A tyrosine on a β-strand of the target, an HTH arsR-type domain-containing protein from Sulfolobaceae, offers a binder both a backbone to pair with and an aromatic ring to pack against. The 71-residue minibinder studied here lays a strand of its own alongside it and rests two helices on the surrounding surface. All structures and binding effects below are computed rather than measured, and they may be mistaken.

Target sequence: MQRMMFLKEEQIKLILDPLNYKILELLINEELNPTQISQKLDIPIPTVWRRLNKLEKGGLIEVVKVTRLNNIRSKFYRAKAVYYSFPITFKVSPKDEKVKEIYERFTKILTEIYGLIGKYNTIPPGVDPIDYSVLLDVIANLEVVLEKEEEIRELLEISKKLFFSLVKADDK

Starting binder: LSGILLAPAEPEGDSEEDRREREFFKHRFEKFLVELGAYVAYVARNPDGDREEVRFLLDAAARLAEFFARN

Predicted complex (target, then binder):
């Protein structure tokens, strides 16, 4: 079992559903089958079954045991990780479609920084946890900025052009 | 913008390595709280903000804060 999972966009959508969240929370701590989950959360078994299917397809849970009771197979599930991490993206609705596109490109770059941080989620022996976390922030930001220098420069140029165009239009 | 959304109900162990790992994740969580605060402020001022998502994130953050406070 991995310690921390870096979530992708589709996995974030799954976890932001309150019922999926509660099911995943149970499965971090216990191996459970659909009947046990239904009983713990007081929800119908068919609902639990559909949610487990989505969570498994989404890569958040896995089958860890299959048992046989009264000639009926029962799958026991567990969460794939102990900690779950995701970037916060402000859900804004810019009026201008070009502004919306610029913001989406910007947030993709921020998500890459987050992804690089996620690669180093295991602290080596003897390393101070705060020192490790701070250096990881510095490295992830600097590496992405340097690796994507051309994209960042282009995005900045486009953003400035549009920004000053909008400011001039207001002066008139 | 990074965050931790879930943690175990109880720590898996209490070795020096487990404690160091929890301190690392606690630090990541504290950085997340700063960003979440900014997002809450945005949603509070914007009629189109996703208040259900904010409520969900605040509830999740409260549970995680309790975990780190105990451990």

Each variant is compared with its parent, the best design up to that point. Mutations always refer to the binder.

## Variant 1: L6I/E23L

When L6I/E23L is introduced into the starting design, predicted binding improves. On the binder's strand, I6 keeps the leucine's packing against target Y21, I28 and Y84, but loses target L24 and E25 and the backbone hydrogen bond to Y84. In the first helix, L23 touches target I130 as well as P129, the glutamate's partner. Leucine plausibly suits this nonpolar patch better than a charged group does, although the two mutations cannot be credited separately. Both are carried forward.

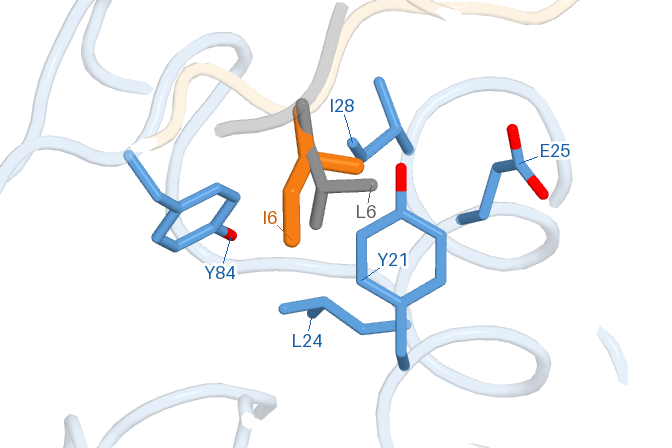
L6I among target Y21, L24, E25, I28 and Y84, with the old side chain in gray, the new one in orange and the target's residues in blue. In every panel, a dashed line is a polar contact in that particular model; the discussion ignores those that don't recur across predictions.

## Variant 2: E12L

E12L is a winner for predicted binding. In the loop after the binder's strand, E12 forms a salt bridge with target R3, whereas L12 packs against target N29 and V82. Binder L1 also gains a backbone hydrogen bond with target I88. An exposed salt bridge competes with water and often contributes little, so covering nonpolar surface is probably the better use of this position. The variant becomes the parent.

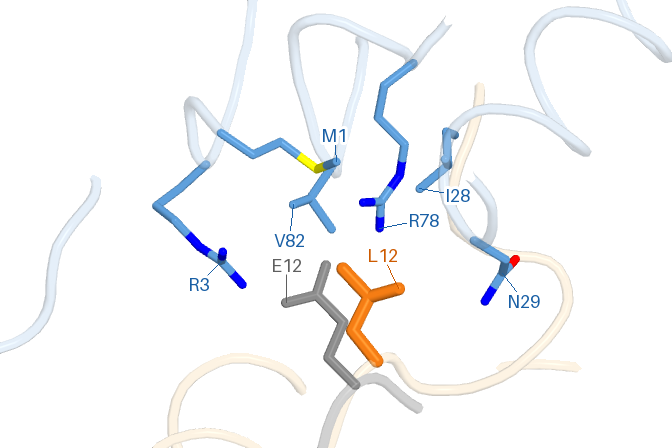
E12L with target R3, I28, N29 and V82.

## Variant 3: L5S/F24Y/E35Y

Relative to the parent, L5S/F24Y/E35Y makes the predicted interaction far weaker. No reliable bound arrangement emerges, so only the parent's contacts can guide us. There, strand residue L5 pairs with target Y84 and packs against F86. In the first helix, F24 sits among target N121, I123, Y132, S133 and L136, while E35 only grazes target Y114. Serine removes nonpolar bulk, and the tyrosines may crowd their sites, but any of the three could be responsible. The parent stays.

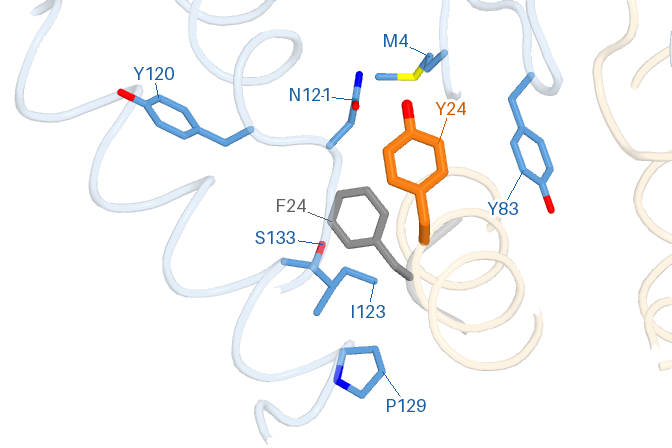
F24Y laid onto the parent's pose, near target N121, I123, P129 and S133.

## Variant 4: P8M

With P8M in place, binding is predicted to weaken. P8, just beyond the binder's strand, fits against target I28, V82 and Y83. Methionine merely brushes target Y21, E25, I28 and V82, and neighboring binder I6 loses its packing on target I15 and Y21. Proline's compact, rigid ring probably holds this segment in a shape that a flexible side chain cannot maintain. P8 is retained.

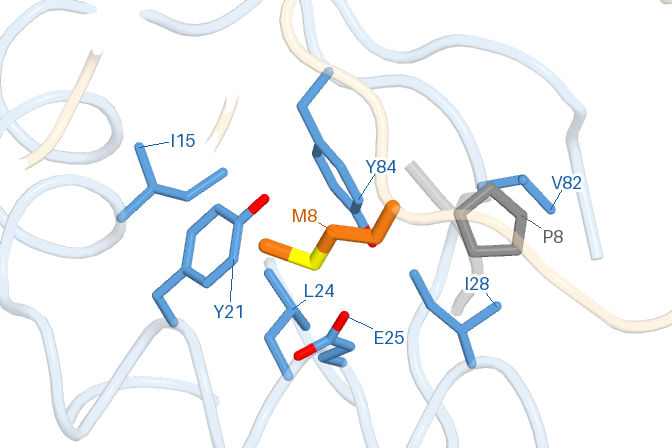
P8M with target Y21, E25, I28 and V82.

## Variant 5: R20M/E53K/R63K

R20M/E53K/R63K comes out a loser in the binding prediction. In the first helix, M20 still packs against target P129 but cannot make the arginine's hydrogen bonds to the backbone of target P124 and V127. In the second, E53K replaces a salt bridge to target K91 with a like charge that finds no lasting partner. K63 preserves the contacts with target Y21 and E25. The changes at 20 and 53 are therefore the likelier causes, and the variant is discarded.

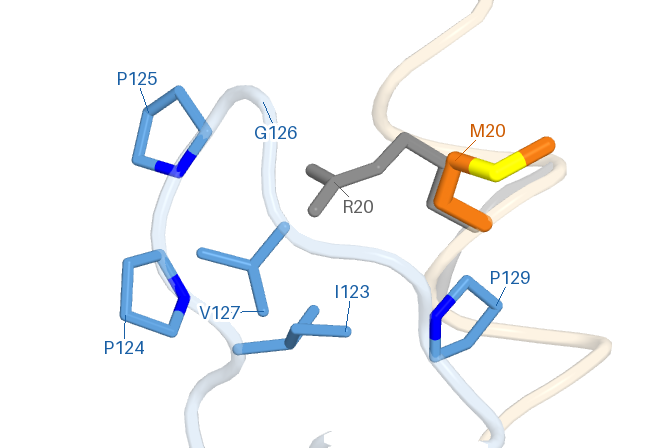
R20M beside target P124, V127 and P129.

## Variant 6: I6Y/E53L

Compared with the parent, I6Y/E53L gives a much weaker predicted interaction. The model cannot place this binder with confidence. In the parent, I6 is tucked among target I15, Y21 and Y84, where a tyrosine ring may be too large. Leucine at 53 also cannot form the salt bridge with target K91. Neither mutation is kept.

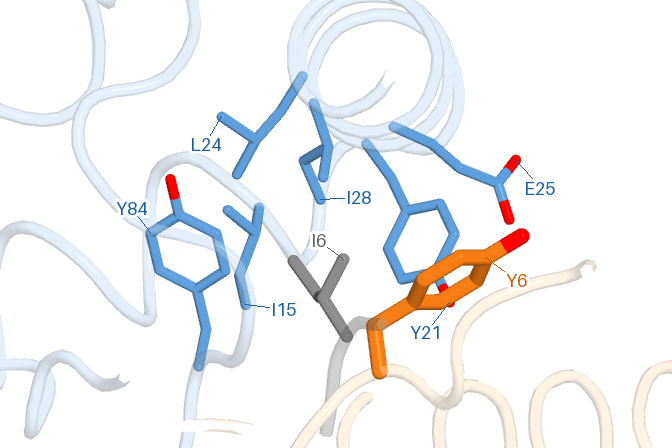
I6Y laid onto the parent's pose, among target I15, Y21 and Y84.

## Variant 7: S2H/F25N/E53N

When S2H/F25N/E53N is introduced, predicted binding falls sharply. Again there is no dependable complex to inspect. Histidine adds bulk where strand residue S2 meets target Y114. Asparagine at 25 removes the first-helix ring that covers target M4 and Y83, and at 53 it removes the charge facing target K91. Their separate costs are unknown, and the parent is unchanged.

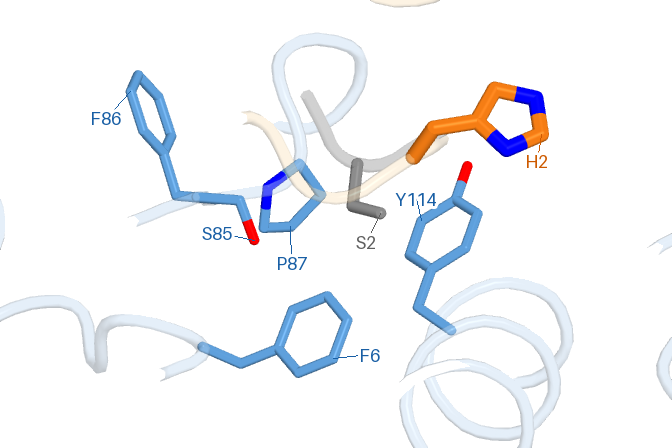
S2H laid onto the parent's pose, near target F86, P87 and Y114.

## Variant 8: F67Y

F67Y is neutral for predicted binding. Near the end of the second helix, F67 makes only glancing contact with target Y83, whereas Y67 packs against it and forms a hydrogen bond. The new bond may do little more than repay the cost of taking polar groups out of water. The variant is not adopted.

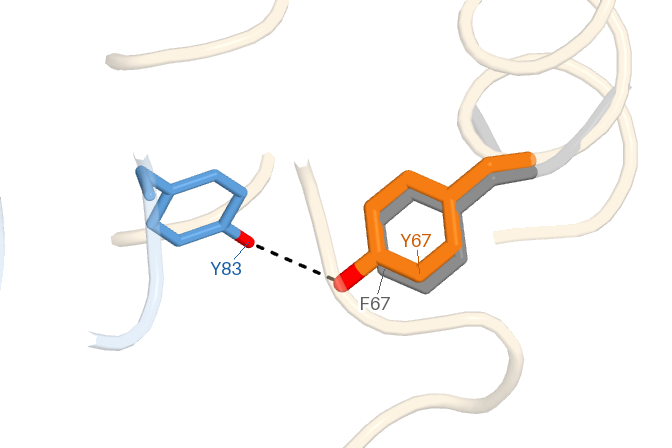
F67Y beside target Y83.

## Variant 9: E21W

Relative to the parent, E21W makes the predicted interaction neither stronger nor weaker. In the first helix, E21 forms a salt bridge with target R3 and packs against Y83. Tryptophan instead lies against target R3, N121, T122 and I123, while binder E17 and D18 take over the pairing with R3. Binder F24 loses target N121, and binder E53 loses its salt bridge to target K91. Gains and losses appear to cancel, and E21 stays.

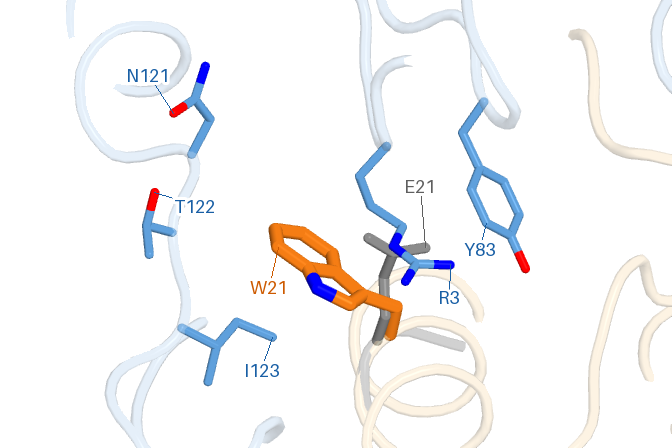
E21W with target R3, Y83, N121, T122 and I123.

## Variant 10: E10K

Introducing E10K leaves predicted binding essentially unchanged. This loop residue hydrogen-bonds to target N29 through its backbone both before and after the mutation, which probably explains why reversing its charge matters so little. The parent keeps E10.

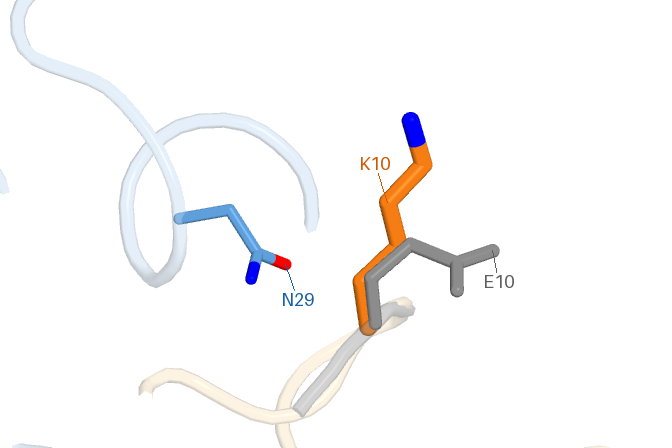
E10K beside target N29.

## Variant 11: G3D/R28N/Y42I

G3D/R28N/Y42I is a heavy loser in predicted binding. It yields no trustworthy model of the complex. In the parent, G3 pairs with the backbone of target F86, where an aspartate may not fit. In the first helix, R28 reaches target S133 and D137, and Y42 packs against target V92 and hydrogen-bonds to the backbone of S93. Asparagine lacks the charge for the salt bridge with D137, and isoleucine lacks the tyrosine's hydroxyl. With three sites disturbed, none can be singled out, and the variant is dropped.

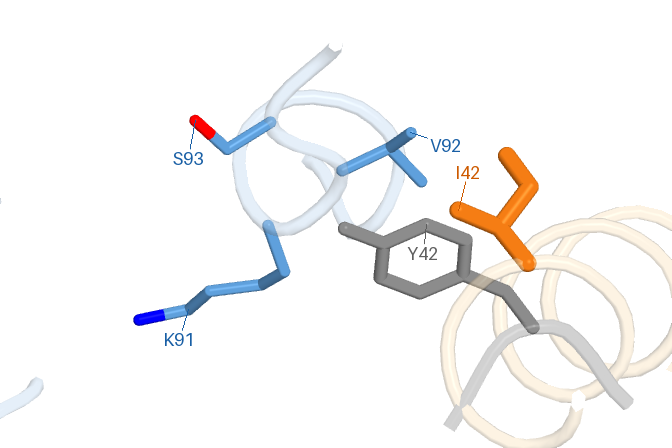
Y42I laid onto the parent's pose, beside target K91, V92 and S93.

## Variant 12: V34P/F56G/F67Y

Against the parent, V34P/F56G/F67Y makes the predicted interaction stronger. Position 34, in the first helix, has no stable target contact as either residue. In the second helix, F56G gives up packing on target I15, L16 and Y21, leaving only a light touch on L16. Meanwhile binder L5 gains target L7, I12 and L16, so removing the ring may let the strand settle deeper into this hydrophobic surface.

Y67 again hydrogen-bonds to target Y83. Because F67Y alone is neutral, the gain probably involves V34P or F56G, although neither is tested alone. All three mutations pass to the new parent.

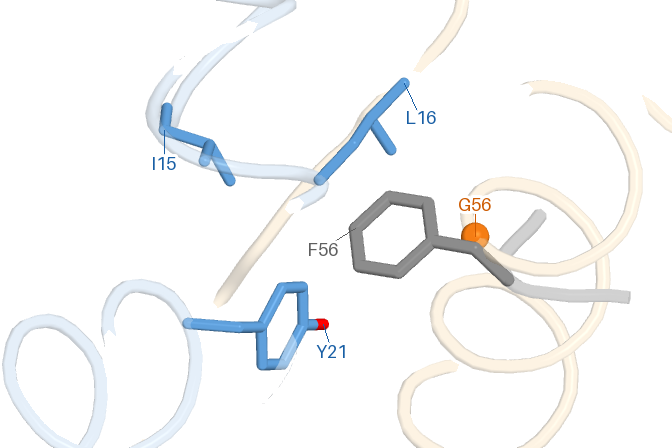
F56G with target I15, L16 and Y21.

## Variant 13: L5A/Y67R

When L5A/Y67R is introduced, predicted binding is greatly weakened. Binder L5 packs against target L7, I12, I15, L16 and F86 and pairs with the backbone of Y84, whereas alanine only skims Y84 and S85. Binder I4 now makes a backbone bond with target F86, suggesting that the strand has slipped. R67 trades target Y83 for a salt bridge with target E25. Loss of the leucine anchor is the more plausible cause, though it is not isolated. The parent stands.

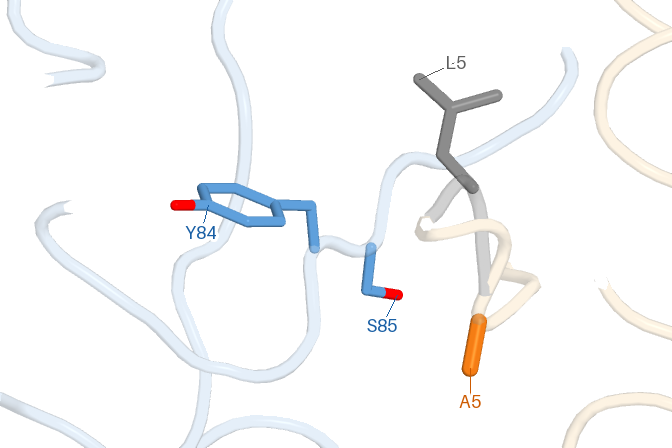
L5A with the parent binder laid onto the variant's pose, beside target Y84 and S85.

## Variant 14: A9R/F25V

A9R/F25V is predicted to be a winner for binding. In the loop, R9 keeps the backbone hydrogen bond to target N29 and extends its packing from target E25 to L26. No salt bridge appears, so the arginine may serve mainly through its long side chain. V25 retains target Y83 but releases target M4, which binder I4 now contacts, and binder F24 regains target N121. Either the added reach or the repacking could explain the gain, and both mutations are kept.

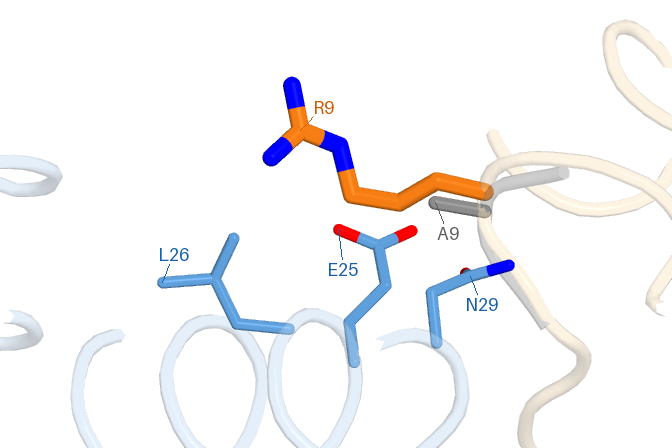
A9R with target E25, L26 and N29.

## Variant 15: E21D/K31Q

Relative to the parent, E21D/K31Q leaves the predicted interaction about as strong as before. Both positions lie in the first helix. The shorter D21 keeps the salt bridge with target R3 but loses packing on R3, Y83 and I123. Q31 turns a salt bridge with target D137 into a hydrogen bond. Each keeps its polar partner, which may be enough. The variant does not replace the parent.

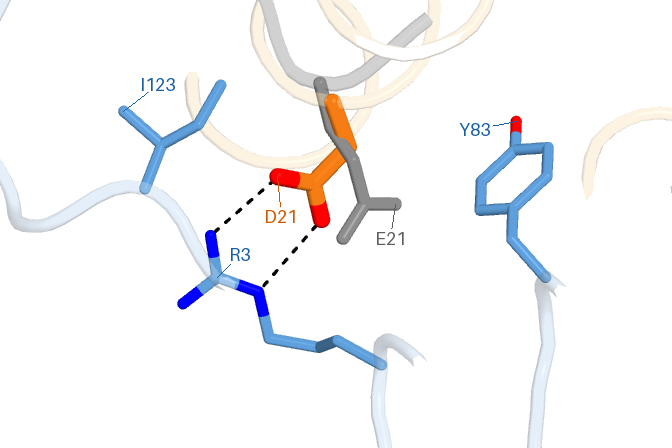
E21D with target R3, Y83 and I123.

## Variant 16: G3N/L5E

With G3N/L5E introduced, predicted binding is far weaker. The binder has no well-defined position on the target. Asparagine adds a side chain where G3 pairs closely with target F86, and glutamate puts a charge where L5 lies among target L7, I12, I15 and F86. Either could disrupt the strand pairing, and neither is kept.

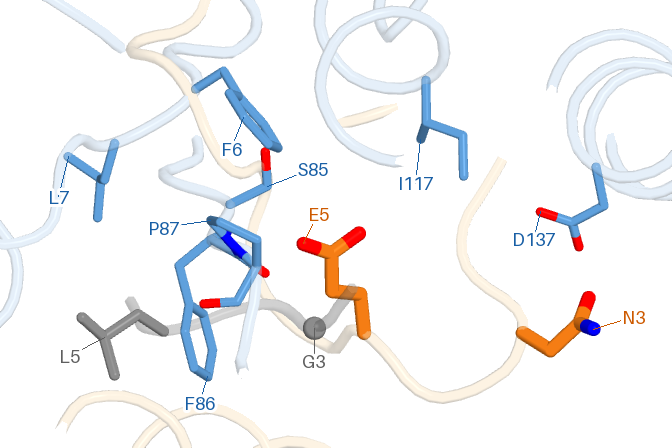
G3N/L5E laid onto the parent's pose, near target F6, L7, S85 and F86.

## What the target asks of a binder

The best design overall is variant 14, which carries L6I/A9R/E12L/E23L/F25V/V34P/F56G/F67Y. It is predicted to bind far better than the starting design, and its interface is modelled with confidence.

Final binder: LSGILIAPREPLGDSEEDRRERLFVKHRFEKFLPELGAYVAYVARNPDGDREEVRGLLDAAARLAEYFARN

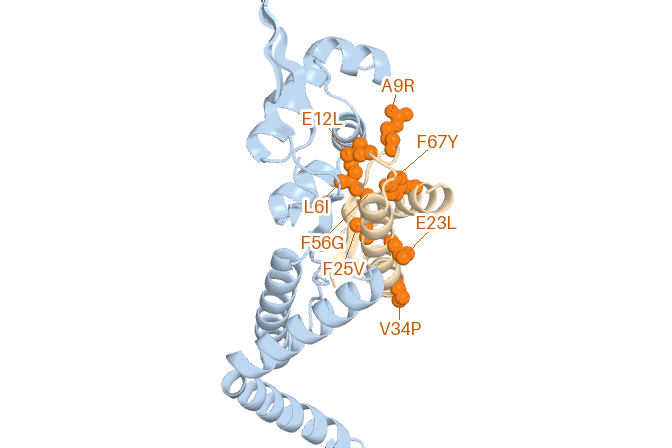
The whole final complex, with the target in pale blue, the binder in pale orange and the side chains that differ from the start as orange spheres.

The predictions favor a binder strand whose backbone pairs with target Y84, F86 and I88. They favor glycine at binder position 3, leucine at 5 against the hydrophobic surface around target I12, I15 and F86, and an aliphatic residue at 6 between target Y21 and Y84. Every variant that alters 3 or 5 fares far worse, although each carries more than one mutation. In the following loop, the clearest single-mutation evidence supports proline at 8 and leucine rather than glutamate at 12, both against target V82. Arginine at 9 accompanies a further gain.

On the helices, the favored design places L23 and F24 against the surface around target P129, V25 against target Y83, and F32, Y39 and Y42 along target F86 to V92. It keeps R20 by the target's P129 loop, and R28, E53 and R63 opposite target D137, K91 and E25, respectively, though none of these is tested alone. Position 56 needs no large side chain, and positions 10, 21, 31 and 67 tolerate the conservative or surface changes in the neutral variants.

The predictions argue against small or polar replacements for L5, added bulk along the paired strand and a flexible residue at 8. They also show that an extra contact at the edge of the interface does not always improve predicted binding.